Nanobody design against Devosia chlorophyllide reductase

Target sequence: MSPALKPVLFAALLSLTPTLAVAQTASSTDTGMISIAQVFELAERADGDRGARMAVTAYLAALGETTRALLQQAEARGISPVRCNTDISLTKHSVLEALHAAAPDSARWSNTPATPIIVADMFDRAGCL

Starting nanobody (both chains are numbered sequentially): QVQLVESGGGLVQAGGSLRLSCAASRRDDYFYYTAWFRQAPGKEREFVAKIMWTGRSTTYGDSVKGRFTISRDNAEYLVYLQMDSLKPEDTAVYYCAASKGYSSSDSTSGFEYWGQGTQVTVSS

All structures and binding effects here come from computation, not measurement.

1. How does the starting nanobody fare with T54->L in CDR2 and S103->M in CDR3? Result: Predicted affinity is lower, so the start remains the running best. T54 lay against target A98, and S103 hydrogen-bonded to the backbone of target L129. The mutant has no reliable pose, perhaps because one or both larger side chains do not fit.

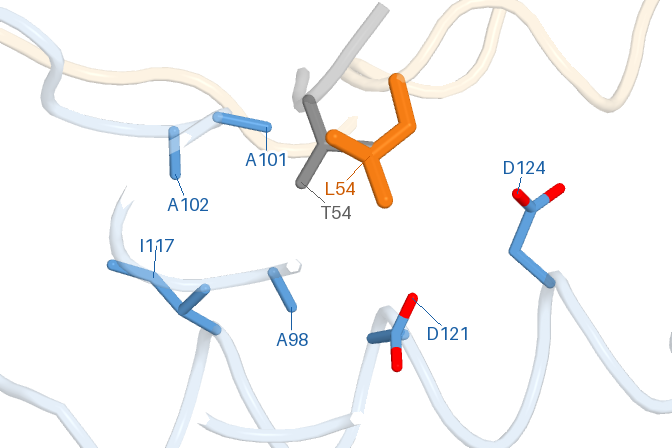
T54->L near target A98, A101 and D121, with the old side chain gray, the new one orange and target residues blue. In every panel, a dashed line is a polar contact in that particular model; the description keeps to bonds found in a majority of the models.

2. What do T58->K in CDR2 and G101->L in CDR3 do? Result: The mutant is superior by the score and becomes the running best. Neither position holds a lasting target contact before or after. Elsewhere, binder R56 gains a salt bridge with target E97, and the backbone of binder A75 hydrogen-bonds to target R108. Any benefit seems indirect and cannot be assigned to either replacement.

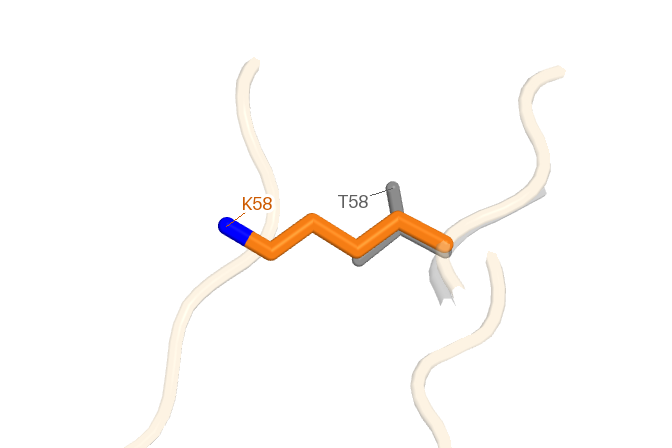
T58->K, with no target residue near enough to draw.

3. What follows from M52->G in CDR2 and S103->G in CDR3? Result: A stronger binder is expected, and both replacements carry forward. M52 rested on target A120, D121 and D124, contacts that glycine gives up. S103 leaned on target L129, while G103 only grazes V82, C128 and L129. Binder T54 now reaches target D121, though binder Y30 loosens from target P113. Removing bulk may let neighboring residues settle better.

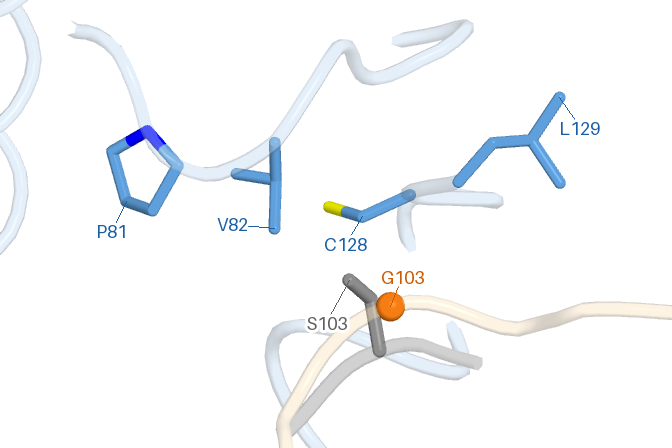
S103->G near target V82, C128 and L129.

4. How does Y32->N in CDR1 compare? Result: Predicted affinity is higher, making this the running best. The tyrosine pressed on target A120, which asparagine merely brushes. This lone replacement earns the credit, but the contacts do not explain the gain. A large ring may be an awkward fit against this helix.

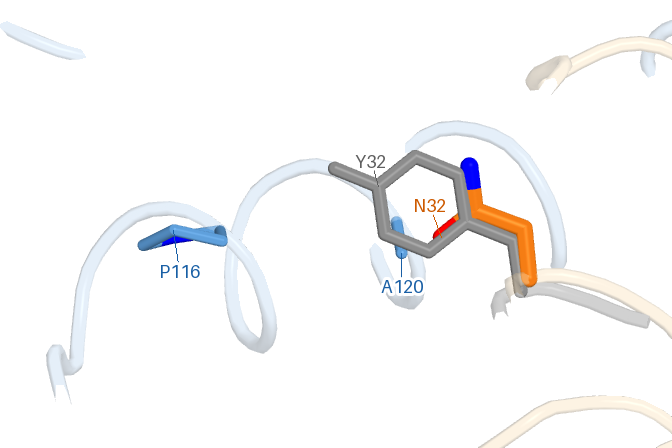
Y32->N near target P116 and A120.

5. What happens with Y30->F and Y33->G, both in CDR1? Result: The mutant is far inferior by the score and is dropped. F30 lies against target P116, I117 and A120, whereas Y30 only skimmed T112 and P113. G33 loses the tyrosine's hydrogen bond and packing with target D124, and binder T54 leaves target A98 and D121. The added hydrophobic contact apparently cannot offset these losses.

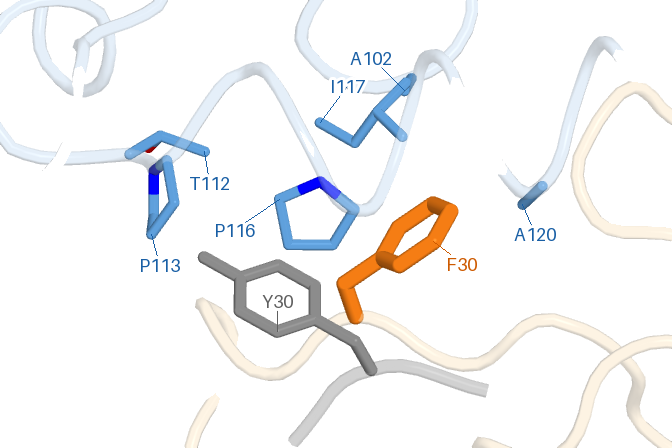
Y30->F near target P113, P116, I117 and A120.

6. What about T54->K in CDR2 with Y102->W in CDR3? Result: Predicted affinity falls sharply, and the running best stands. T54 sat against target A98 and D121, and Y102 covered target V119, A120 and F123. Lysine might in principle pair with D121, and tryptophan offers more hydrophobic surface, yet no dependable pose emerges. Either could be too large.

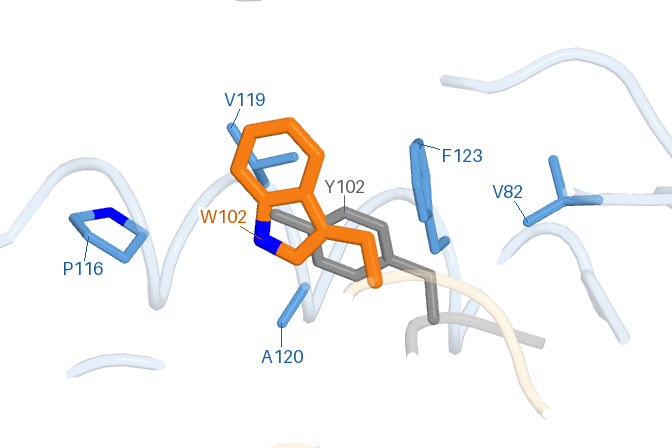
Y102->W near target V119, A120 and F123.

7. How do R56->D in CDR2 and G103->F in CDR3 fare? Result: This mutant is expected to be a much weaker binder and is set aside. R56 hydrogen-bonded to the backbone of target D124 and lay along R125, while G103 sat lightly by the target's C-terminus. The new pose is uncertain. Aspartate could be repelled by target D121 and D124, and phenylalanine could crowd the chain end.

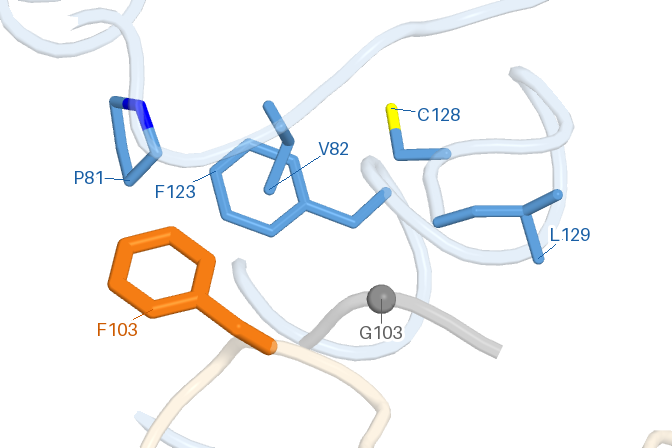
G103->F near target V82, F123, C128 and L129.

8. What comes of Y30->L in CDR1 and S57->I in CDR2? Result: Predicted affinity is much lower, so neither is kept. L30 loses the tyrosine's faint contact with target T112 and P113. I57 touches target D124 but cannot supply serine's hydrogen bond, and binder Y33 no longer packs against that aspartate. A greasy side chain probably suits the carboxylate poorly.

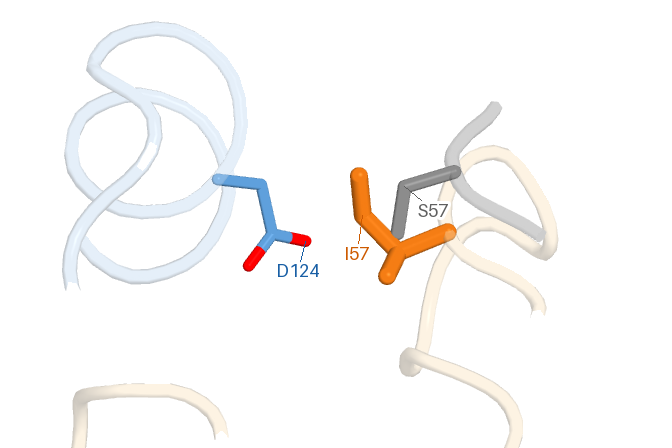
S57->I beside target D124.

9. How does the running best respond to S57->P in CDR2 and Y102->F in CDR3? Result: By the score, the mutant is far inferior and is discarded. F102 keeps the tyrosine's contacts with target V119, A120 and F123. P57 rests against target D124 without a hydrogen bond. That loss, shared with mutant 8, is the likelier cause, although proline may also distort the loop.

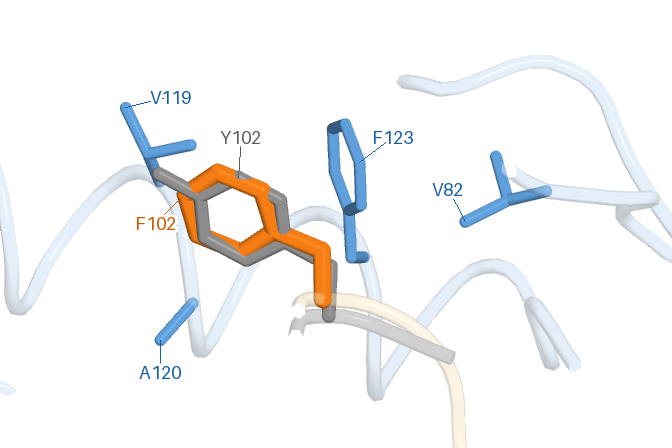
Y102->F near target V119, A120 and F123.

10. What is the effect of T54->Y in CDR2 with G103->Q in CDR3? Result: A much weaker binder is expected, and the running best is unchanged. Larger residues replace the threonine beside target A98 and D121 and the glycine beside target V82, C128 and L129. As in mutant 1, the model finds no convincing pose, suggesting limited room at one or both sites.

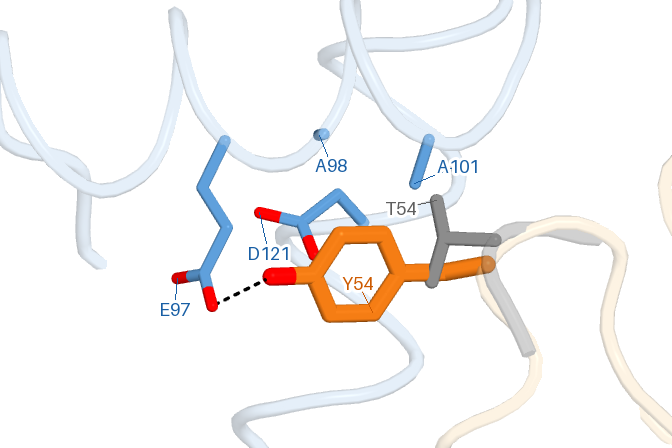
T54->Y near target E97, A98, A101 and D121.

11. What does G52->M in CDR2 do alone? Result: Predicted affinity drops steeply, so glycine stays. The restored methionine regains target A120, D121 and D124, where glycine made no stable contact. However, binder W53 loses target P116 and A120, and binder Y33 stops packing on target D124. Methionine seems to obstruct more useful aromatic contacts, which supports a role for M52->G in mutant 3.

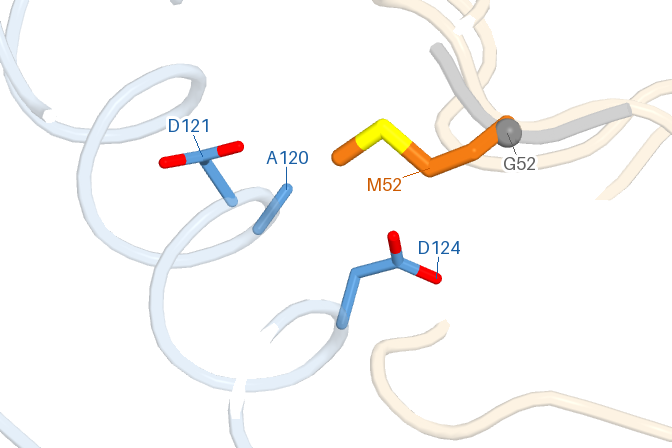
G52->M near target A120, D121 and D124.

12. How do N32->Y in CDR1 and T54->Y in CDR2 compare? Result: The mutant is far inferior by the score and is not retained. N32 lightly touched target A120, and T54 fitted against target A98 and D121, but now no trustworthy pose appears. Mutant 3 tolerated Y32 and differs from this one only at position 54, so Y54 is the probable source of the disruption.

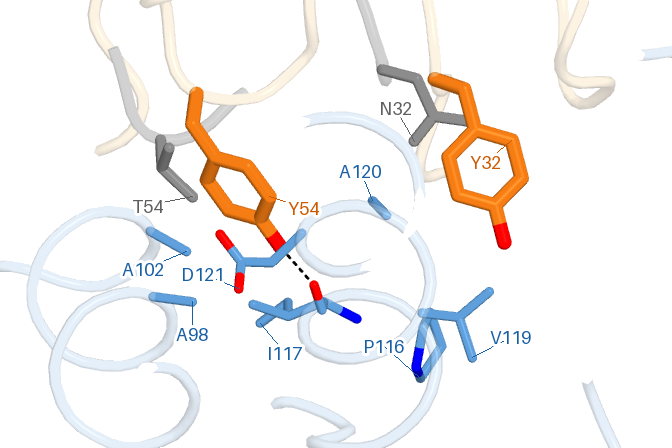
T54->Y and N32->Y near target A98, P116, A120 and D121.

13. What follows from Y102->T and S104->T, both in CDR3? Result: Predicted affinity is lower, and the running best holds. T102 still reaches target F123 but loses V119 and A120. S104 shared a backbone-to-backbone hydrogen bond with target C128, whereas T104 only brushes C128 and L129. Reduced hydrophobic cover and the missing bond may both contribute.

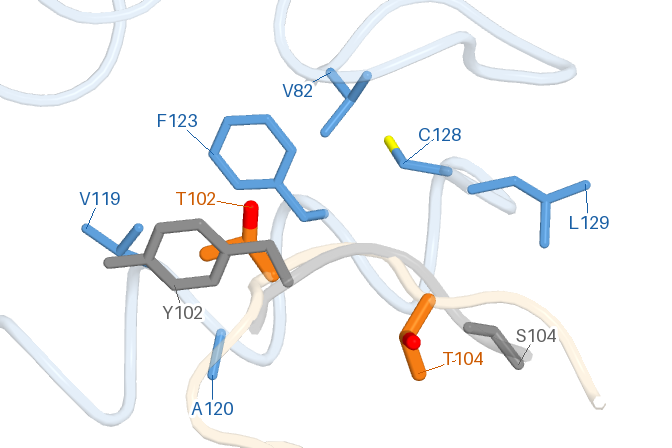
Y102->T and S104->T near target V119, A120, F123, C128 and L129.

14. What happens with Y30->N and Y33->N in CDR1? Result: The mutant is expected to bind much more weakly and is dropped. N30 lacks even the tyrosine's light contact with target T112 and P113. N33 scarcely reaches target D124, and binder S57 also loses its hydrogen bond there. Asparagine is polar but probably too short to stand in for Y33.

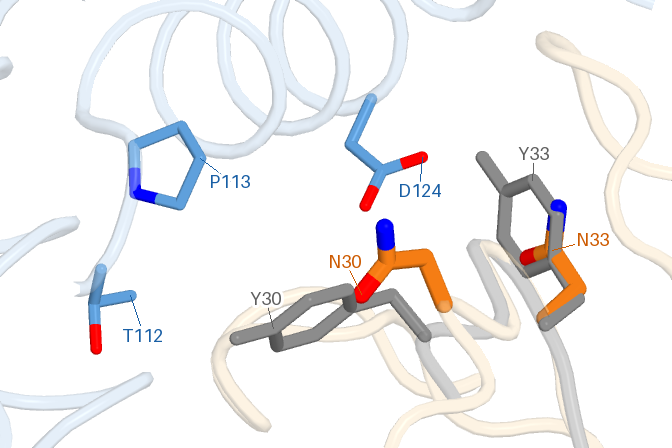
Y33->N and Y30->N near target T112, P113 and D124.

15. How do Y30->F and Y33->L in CDR1 fare? Result: Predicted affinity is far lower, leaving the running best in place. F30 trades a slight touch on target T112 and P113 for one on P116, and L33 loses target D124 altogether. Binder R56 gains a salt bridge with target D121, as in several other inferior mutants. Losing Y33 is the likely cost, though position 30 changes alongside it every time.

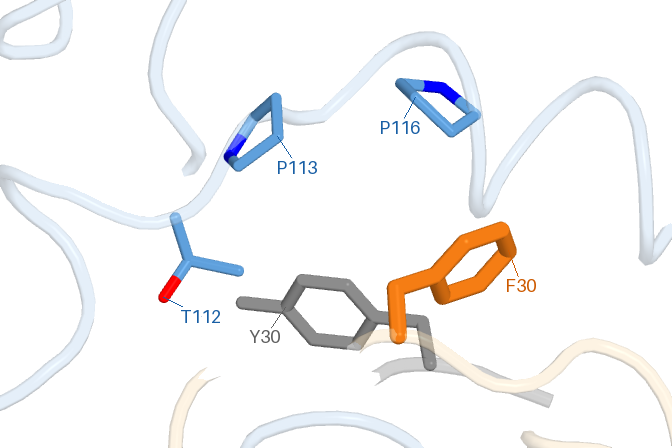
Y30->F near target T112, P113 and P116.

The best design overall is mutant 4, carrying Y32->N, M52->G, T58->K, G101->L and S103->G. Its interface is confidently modelled, and its predicted affinity is far higher than the start's.

Final nanobody: QVQLVESGGGLVQAGGSLRLSCAASRRDDYFNYTAWFRQAPGKEREFVAKIGWTGRSKTYGDSVKGRFTISRDNAEYLVYLQMDSLKPEDTAVYYCAASKLYGSSDSTSGFEYWGQGTQVTVSS

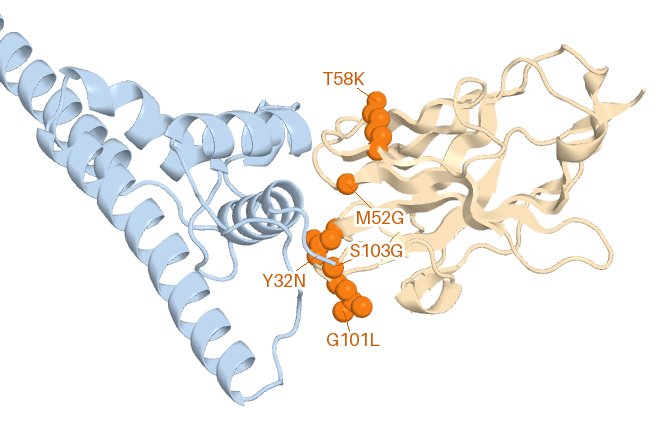
The final complex, with the target pale blue, the binder pale orange and side chains that differ from the start as orange spheres.

The predictions favor a binder that meets target D124 with hydrogen bonds, from the hydroxyls of Y33 and S57 and from R56 to its backbone. Aromatic binder residues cover the hydrophobic surfaces: W53 on target A102, P116, I117 and A120, and Y102 on target V119, A120 and F123. The binder's framework contributes too, with N74 hydrogen-bonding to target A101 and R108, and Y77 to R108. In CDR3, S104 pairs backbones with target C128.

Small side chains are favored at the binder's other key positions: glycine at 52, asparagine over tyrosine at 32, threonine at 54 and, less certainly, glycine at 103. The predictions argue against bulk at these sites, against giving up the hydroxyls at 33 and 57, and tentatively against an acid at 56 or a small residue at 102. An extra contact is a poor bargain if it displaces the residues that carry the interface.